# Side-chain substitutions in a minibinder against a gammaproteobacterial acyltransferase

This site poses a mixed chemical problem: leucine and aromatic side chains lie among lysines, arginines and an aspartate. Covering nonpolar surface can be favorable, but stripping water from nearby charges is costly unless they find partners. The target was an acyltransferase, or possibly one domain of it, from unclassified Gammaproteobacteria, and the binder was an 84-residue helical protein. All structures and binding effects here were model predictions, and experiments might show otherwise.

Target sequence: MHLFDDYKLAKTSTLIRVETREDNHLAAVRLAQQCMRNLEIISRDLDPSIYDTPDFVDAVKQLALKSRFAKIRILVFEPETIAHHGHRLIDLARHLSSYIELRKASNENKDYNEALLIADETGFLHRDSTERYEGKLNFNDKRQSKYLLHQFEAMWETGTPDPNLRGLTI

Starting binder sequence: DEEEKKFRENFAYLTKKAEKYVEEQGSSLSVEDIMFDAMLKAIDKGKLEELNEAMAKGLSEEIIKEYMDIFKEVFKEKKKKEKQ

In silico complex, binder last:
């Protein structure tokens, strides 16, 4: 559980394999807690067990508080499902529109089935399939993080706003 | 960069003032929660960019007072709800 406490964003260069939901959640929290500016997320339904959690939402709040130019970008594929279920991170984003932007991925990317979080172009959490929790984590691999960021940017560029992500308090 | 470093230093300074205030009030309310709600209130008042600019470039006595006034307002609102 505390395996990641000694890992520092931009300092500790170790590829870590994660295999459980709980380890993915902890990894996402530790990356977000140490993030100082840029956070990118790709998640089809914004995985509630990882991102709809008090500690992850608190990490995002603190990033916005401590960083004037924080830029948090979230690309999702199933905005209707997210809105129907409700999600604390969506609720937070409505209050922090200058820091957090959500987009729905375009139809041309509909078959993309991976999950990704990138912190400060430097650390990442990456799963090859959203249906499994096997993934790779590194708090300091700028080359791989920039490669993953390039893929994020390509899909982000064609992403669009979606009413289910913006504004109806239900 | 120099503005980001100054911002973090000034944010830490305001955080310490906020902590001292809550401690002096004998309250166990979360300073972090109050600071976040103060940020939201600053957004509603159209003052967040002014406060952030001041933290990045130089925190005047006037701006410190303005921030603490917002912080105290949020503190009182949370304290009132806690008793209800």
């Amino acid at each position: 559980m505390h395996l990641f406490d000694d890992y520092k964003l931009a300092k500790t260069s170790t590829l870590i394999r994660v295999e459980t939901r709980e380890d993915n959640h902890l990894a996402a929290v530790r990356l977000a807690q140490q993030c100082m500016r840029n956070l990118e997320i790709i998640s089809r339904d914004l995985d509630p067990s990882i991102y709809d959690t008090p500690d992850f939402v608190d990490a995002v709040k603190q990033l916005a508080l401590k960083s004037r130019f924080a830029k948090i970008r979230i690309l999702v594929f199933e905005p209707e499902t997210i809105a129907h279920h409700g999600h604390r991170l969506i609720d937070l984003a409505r209050h922090l529109s200058s820091y957090i932007e959500l987009r729905k991925a375009s139809n041309e990317n509909k078959d993309y089935n991976e999950a990704l979080l990138i912190a400060d172009e430097t650390g990442f959490l990456h799963r090859d399939s959203t249906e499994r929790y096997e993934g790779k984590l590194n708090f300091n691999d700028k080359r791989q993080s920039k490669y993953l960021l390039h893929q994020f940017e390509a899909m982000w560029e064609t992403g669009t706003p979606d009413p289910n992500l913006r504004g109806l308090t239900i | 960069d120099e503005e980001e470093k100054k911002f973090r230093e000034n944010f830490a300074y305001l955080t310490k003032k906020a902590e001292k205030y809550v401690e002096e009030q004998g309250s166990s309310l979360s300073v972090e929660d109050i600071m976040f709600d103060a940020m939201l209130k600053a957004i509603d008042k159209g003052k967040l960019e002014e406060l952030n600019e001041a933290m990045a470039k130089g925190l005047s006595e006037e701006i410190i007072k303005e921030y603490m006034d917002i912080f105290k307002e949020v503190f009182k609102e949370k304290k009132k709800k806690e008793k209800q």

Each variant carried substitutions in the binder and was compared with the baseline, the best design up to that point.

## Leu40Asp

Leu40Asp in helix 2 was predicted to weaken binding greatly. Leucine had rested against target His95, and the variant could not be placed reliably. A short, charged side chain probably suited this partly covered position poorly.

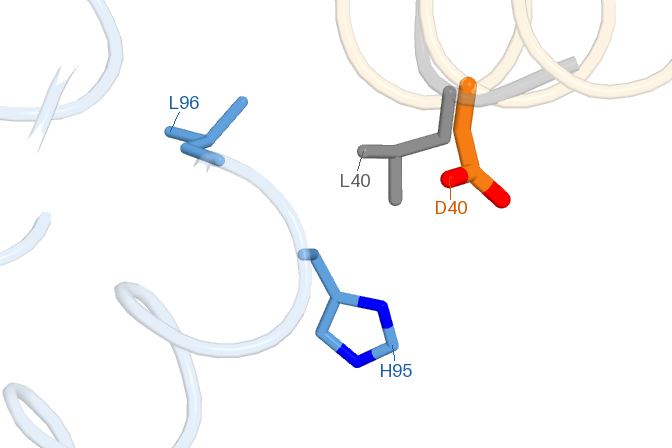
Leu40Asp overlaid on the earlier pose near His95 and Leu96, with the old side chain gray, the new one orange and target residues blue. Each close-up shows one of several predicted models, with close polar atoms joined by dashes; the discussion ignores those that don't recur across predictions.

## Arg8Ile and Phe36Ser

This pair ranked far lower. Arg8 in helix 1 had touched target Met36, while Phe36 in helix 2 had covered target Lys61, Leu65, Leu92 and Leu96. No dependable pose emerged. Serine would leave that nonpolar patch exposed, although either substitution could have been responsible.

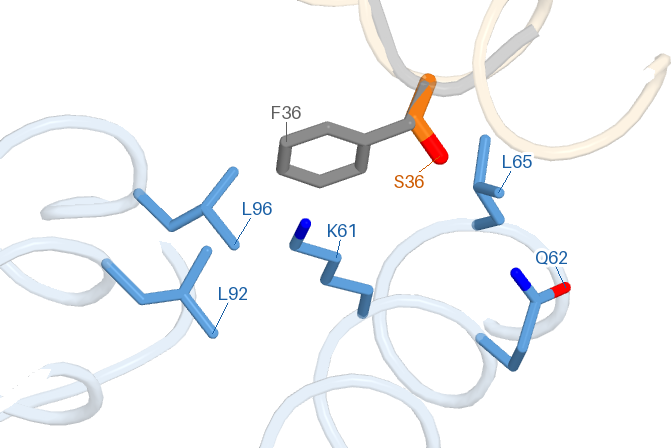
Phe36Ser overlaid on the earlier pose near target Lys61, Leu65, Leu92 and Leu96.

## Phe36Tyr and Ala56Glu

Together, these substitutions were predicted to impair binding. Glu56 in helix 3 formed a salt bridge with target Arg68, which alanine had only grazed. However, Tyr36 lost target Leu65, and binder Met39 lost target Tyr99. The added hydroxyl may have disturbed the fit.

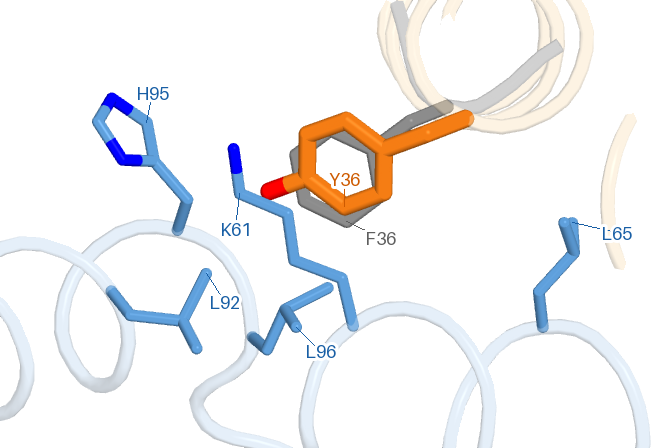
Phe36Tyr with target Lys61, Leu65, Leu92 and Leu96.

## Leu40Glu and Ile43Tyr

Affinity was expected to fall sharply with this helix 2 pair. Leu40 had contacted target His95, Ile43 had brushed His95 and Leu96, and the variant's placement was uncertain. An acid at position 40 was again a plausible cause, though tyrosine's bulk may have contributed.

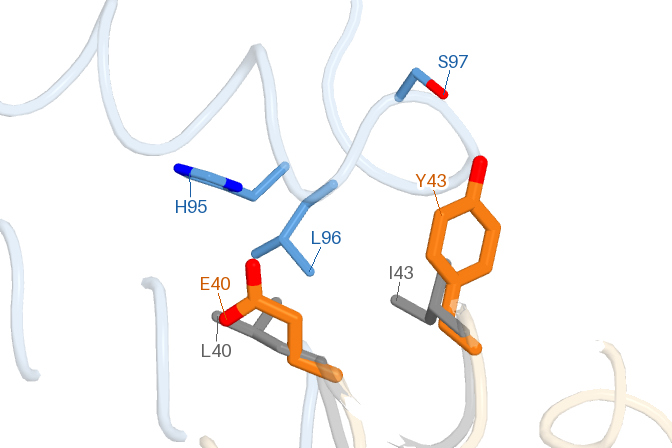
Leu40Glu and Ile43Tyr overlaid on the earlier pose near target His95, Leu96 and Ser97.

## Ser30Asn and Asn52Gln

This variant ranked higher and became the baseline. Loop position 30 made no lasting target contact before or after. Gln52 in helix 3 kept asparagine's contact with target Arg68 and hydrogen bond to Tyr99, while binder Glu3 gained a salt bridge to Arg68. That pairing may have helped, but neither substitution could be credited individually.

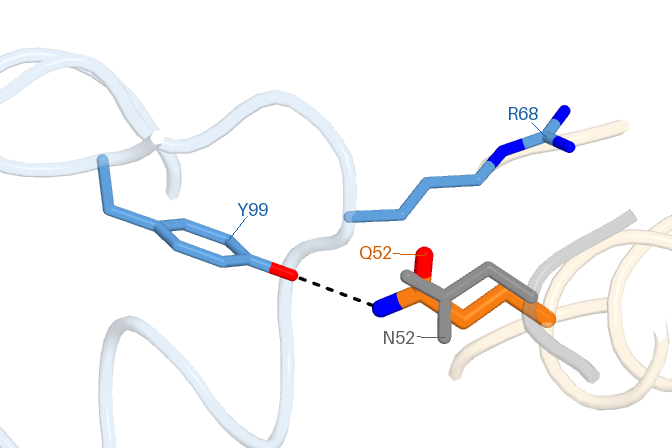
Asn52Gln with target Arg68 and Tyr99.

## Phe11Asn and Ile43Lys

The ranking was essentially unchanged by this pair, so the baseline stayed. Phe11 in helix 1 had lain against target Leu65 and Lys66, which asparagine only skimmed. Lys43 kept a marginal contact with target His95 but not Leu96, and binder Met39 lost target Tyr99. These losses carried no evident net cost.

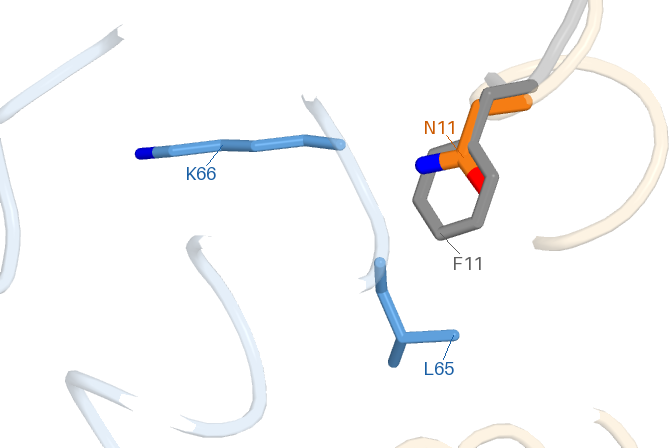
Phe11Asn with target Leu65 and Lys66.

## Phe36Met

Phe36Met alone was predicted to bind much worse. The ring had spanned target Lys61 and the neighboring leucines, whereas methionine yielded no trustworthy pose. Nonpolar character was apparently insufficient, suggesting that the ring's broad, rigid shape mattered.

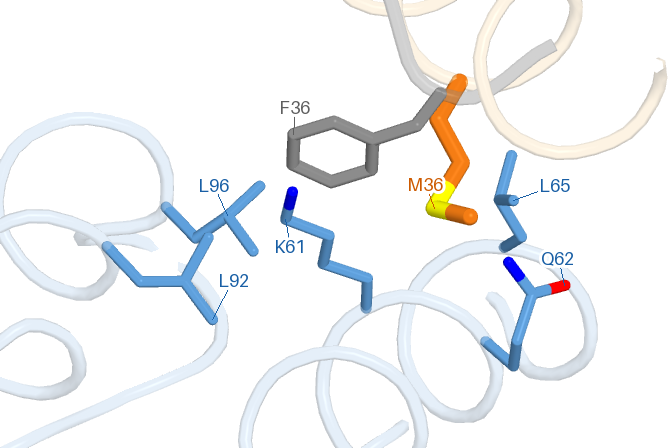
Phe36Met overlaid on the earlier pose near target Lys61, Leu65, Leu92 and Leu96.

## Glu4Ala and Phe11Met

These helix 1 substitutions ranked far lower. Glu4 had lightly touched target Ser67, Arg68 and Phe69, and Phe11 had contacted Leu65 and Lys66. The new complex was unresolved. Removing an acid near Arg68 may have hurt, but the two effects were inseparable.

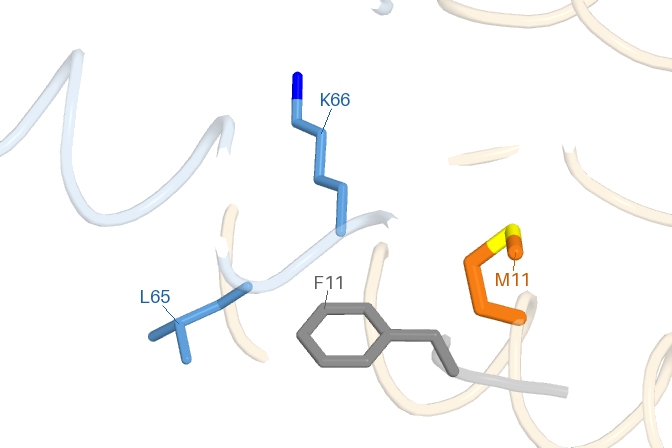
Phe11Met with target Leu65 and Lys66.

## Arg8Trp

A large reduction in affinity was expected for Arg8Trp. Arginine had lain against target Met36, and no convincing arrangement was found with tryptophan. The position may need a flexible or charged side chain, though the contacts did not establish this.

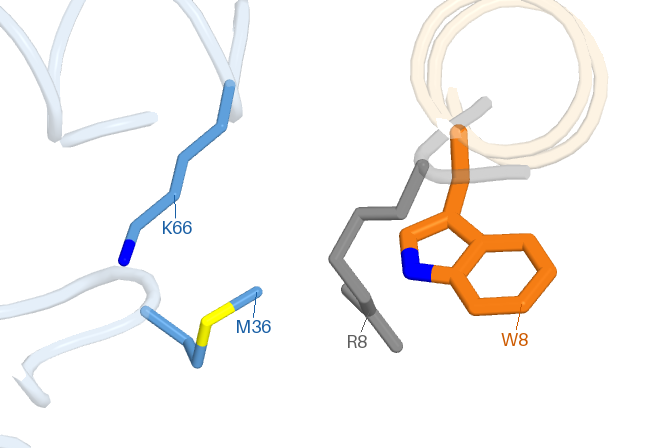
Arg8Trp with target Met36 and Lys66.

## Tyr13Phe and Glu32Val

This pair was predicted to strengthen binding and was carried forward. Position 13 in helix 1 had no persistent target contact in either form. In helix 2, Glu32 had touched target Gln62, and valine also reached Lys61.

Binder Asn30 gained a hydrogen bond to target Asp58, binder Asp33 a salt bridge to target Lys61, and binder Met35 a contact with target Leu65, which Phe36 relinquished. Removing a negative charge near Asp58 may have let helix 2 settle, although Tyr13Phe could also have contributed.

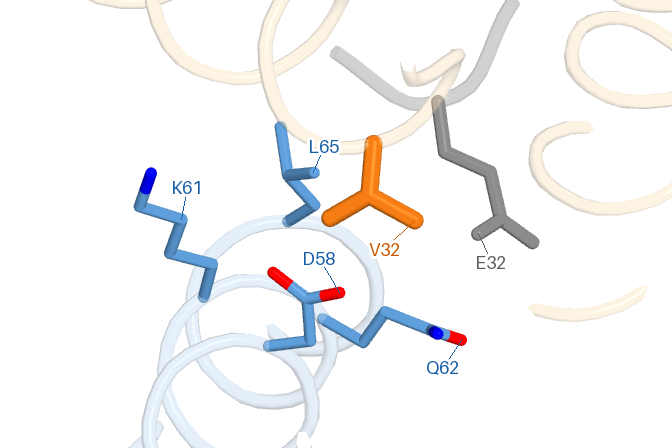
Glu32Val with target Asp58, Lys61, Gln62 and Leu65.

## Phe7Leu and Phe36Leu

The double leucine variant was predicted to impair binding severely. Phe7 in helix 1 had contacted target Lys66 and Arg68, and Phe36 had covered Lys61, Leu92 and Leu96. The binder's position became uncertain. Leucine probably could not replace a flat aromatic face at one or both sites.

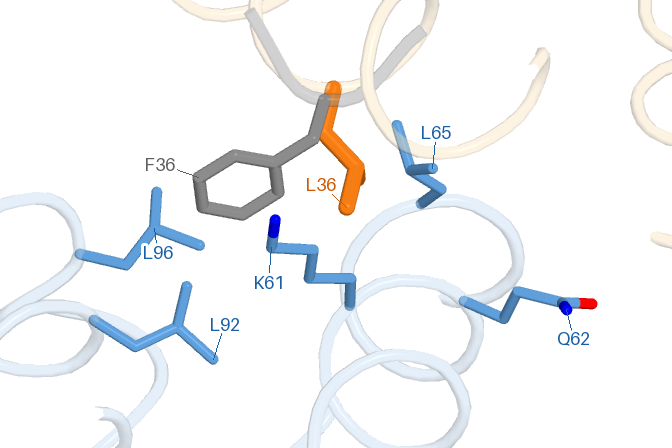
Phe36Leu overlaid on the earlier pose near target Lys61, Leu92 and Leu96.

## Leu48Tyr

Leu48Tyr in helix 3 ranked lower. A faint contact with target Tyr99 gave way to faint ones with Ala64 and Leu65. Binder Met35 lost target Leu65, and binder Met39 lost target Tyr99, suggesting that the larger ring displaced useful neighbors.

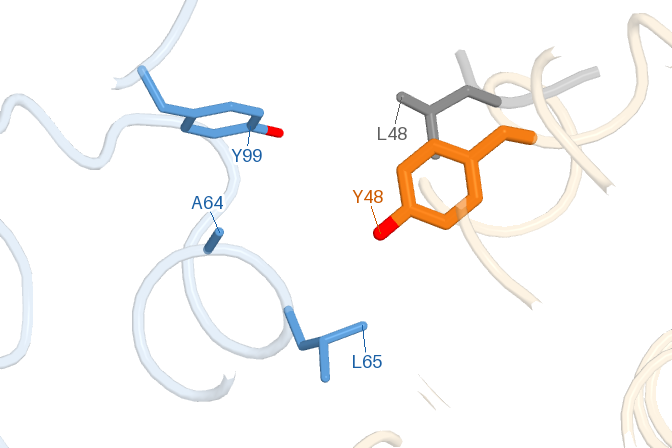
Leu48Tyr with target Ala64, Leu65 and Tyr99.

## Phe11Asn

On its own, Phe11Asn was expected to enhance affinity, and it joined the baseline. Asparagine kept the contact with target Lys66 and gave up Leu65. A small amide may suit the lysine's surroundings, although no new hydrogen bond explained the gain. The earlier neutral result had involved both Ile43Lys and a different baseline.

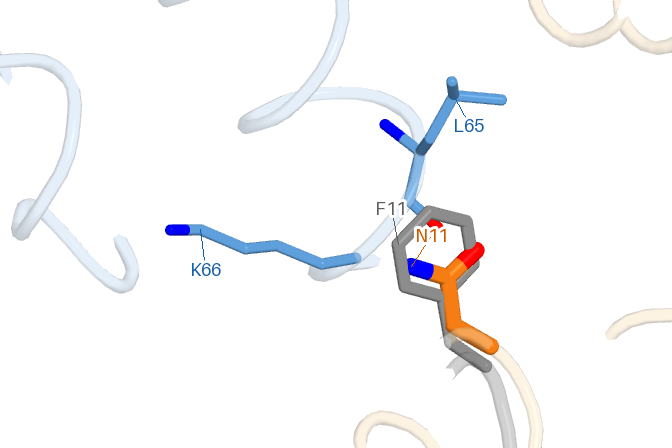
Phe11Asn with target Leu65 and Lys66.

## Asn30Arg and Phe36Tyr

This combination was predicted to bind worse. Arg30 replaced the hydrogen bond to target Asp58 with a salt bridge. Tyr36 retained phenylalanine's partners, but binder Leu40 lost target Leu96. Both Tyr36 variants thus ranked lower despite a new salt bridge, consistent with an unfavorable hydroxyl, though neither isolated it.

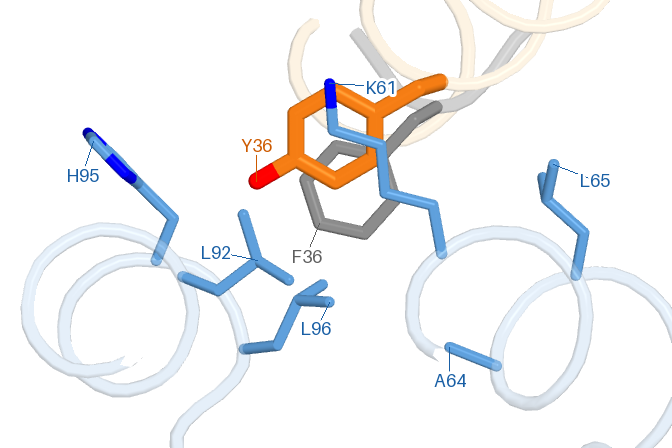
Phe36Tyr with target Lys61, Leu92, His95 and Leu96.

## Val32Glu and Lys80Glu

These substitutions were predicted to weaken binding markedly. Valine had contacted target Asp58, Lys61 and Gln62, whereas glutamate kept only Gln62. Binder Glu4 also lost target Arg68 and Phe69. Position 80 in helix 4 had no stable target contact either way, making repulsion between Glu32 and Asp58 the likelier, though unproven, explanation.

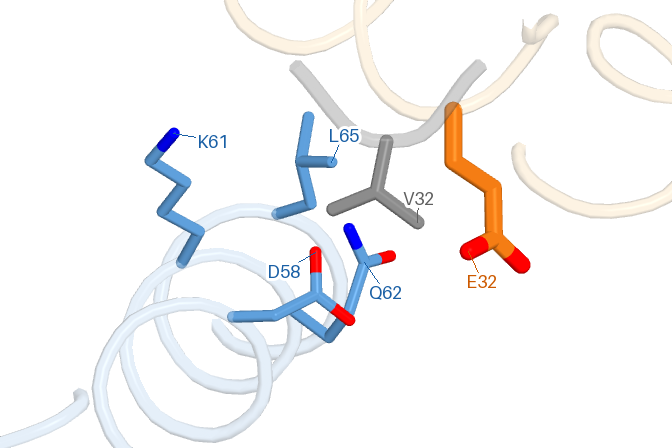
Val32Glu with target Asp58, Lys61, Gln62 and Leu65.

## Glu4Arg

Glu4Arg ranked far below the baseline. Glutamate had formed a salt bridge with target Arg68 and touched Phe69. Arginine lost both and approached the like-charged target Arg37, while binder Leu40 lost target Leu96. The charge reversal probably turned attraction into repulsion.

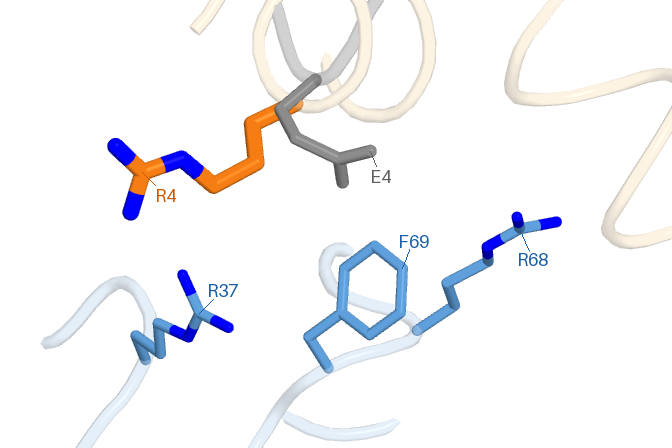
Glu4Arg with target Arg37, Arg68 and Phe69.

## Glu53Leu

Glu53Leu in helix 3 left predicted binding about the same and was not retained. A salt bridge with target Arg68 became a glancing contact. Binder Glu3 and Glu4 also paired with that arginine in the baseline, perhaps making this bridge dispensable.

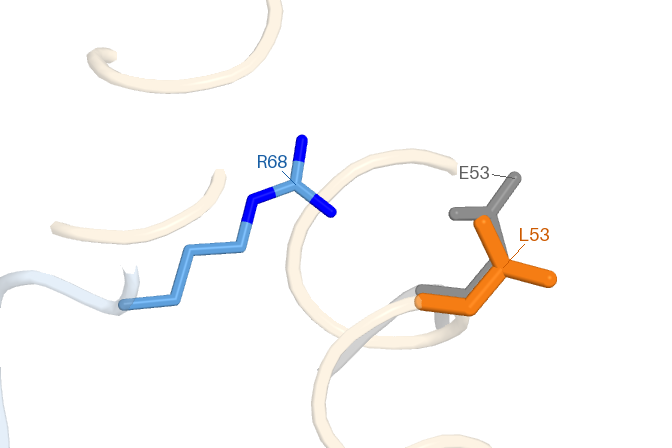
Glu53Leu with target Arg68.

## Glu4Trp and Phe7Gln

This pair was expected to reduce affinity substantially. Glu4 had engaged target Arg68 and Phe69, and Phe7 had lain along Lys66, Ser67 and Arg68. No reliable complex was obtained. Losing the acid, the ring or both probably loosened helix 1 from this loop.

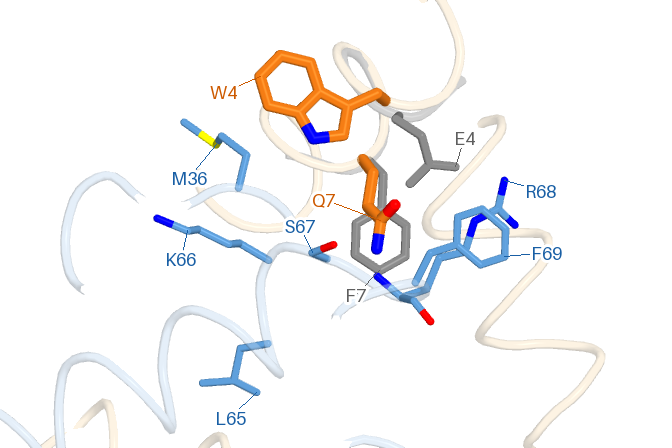
Phe7Gln and Glu4Trp overlaid on the earlier pose near target Lys66, Ser67, Arg68 and Phe69.

## The resulting design

The best design combined Phe11Asn, Tyr13Phe, Ser30Asn, Glu32Val and Asn52Gln. It ranked far higher than the starting binder, with a confidently predicted interface.

Final binder sequence: DEEEKKFRENNAFLTKKAEKYVEEQGSSLNVVDIMFDAMLKAIDKGKLEELQEAMAKGLSEEIIKEYMDIFKEVFKEKKKKEKQ

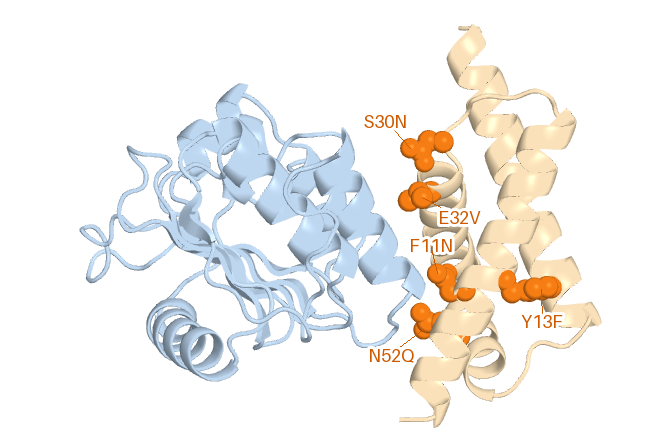
The final complex, with the target pale blue, the binder pale orange and side chains differing from the start as orange spheres.

## What the target asks of a binder

The predictions favored a nonpolar center on binder helix 2: Phe36 against target Lys61, Leu92 and Leu96, Leu40 against His95 and Leu96, and Met35 and Met39 over Leu65, with Met39 also reaching Tyr99. Beside it, compact Val32 accompanied polar links from binder Asn30 to target Asp58 and binder Asp33 to target Lys61.

On helix 1, they favored an acid at position 4 facing target Arg68, phenylalanine at 7, arginine at 8 and a small amide at 11, although the evidence for Phe7 came only from paired substitutions. On helix 3, an amide at 52 hydrogen-bonded to target Tyr99, while the charge at 53 appeared optional.

The predictions argued against replacing Phe36, placing acids at 32 or 40, putting positive charge at 4, or introducing bulky rings at 8 or 48. Extra salt bridges did not ensure a higher rank when nonpolar contacts were lost.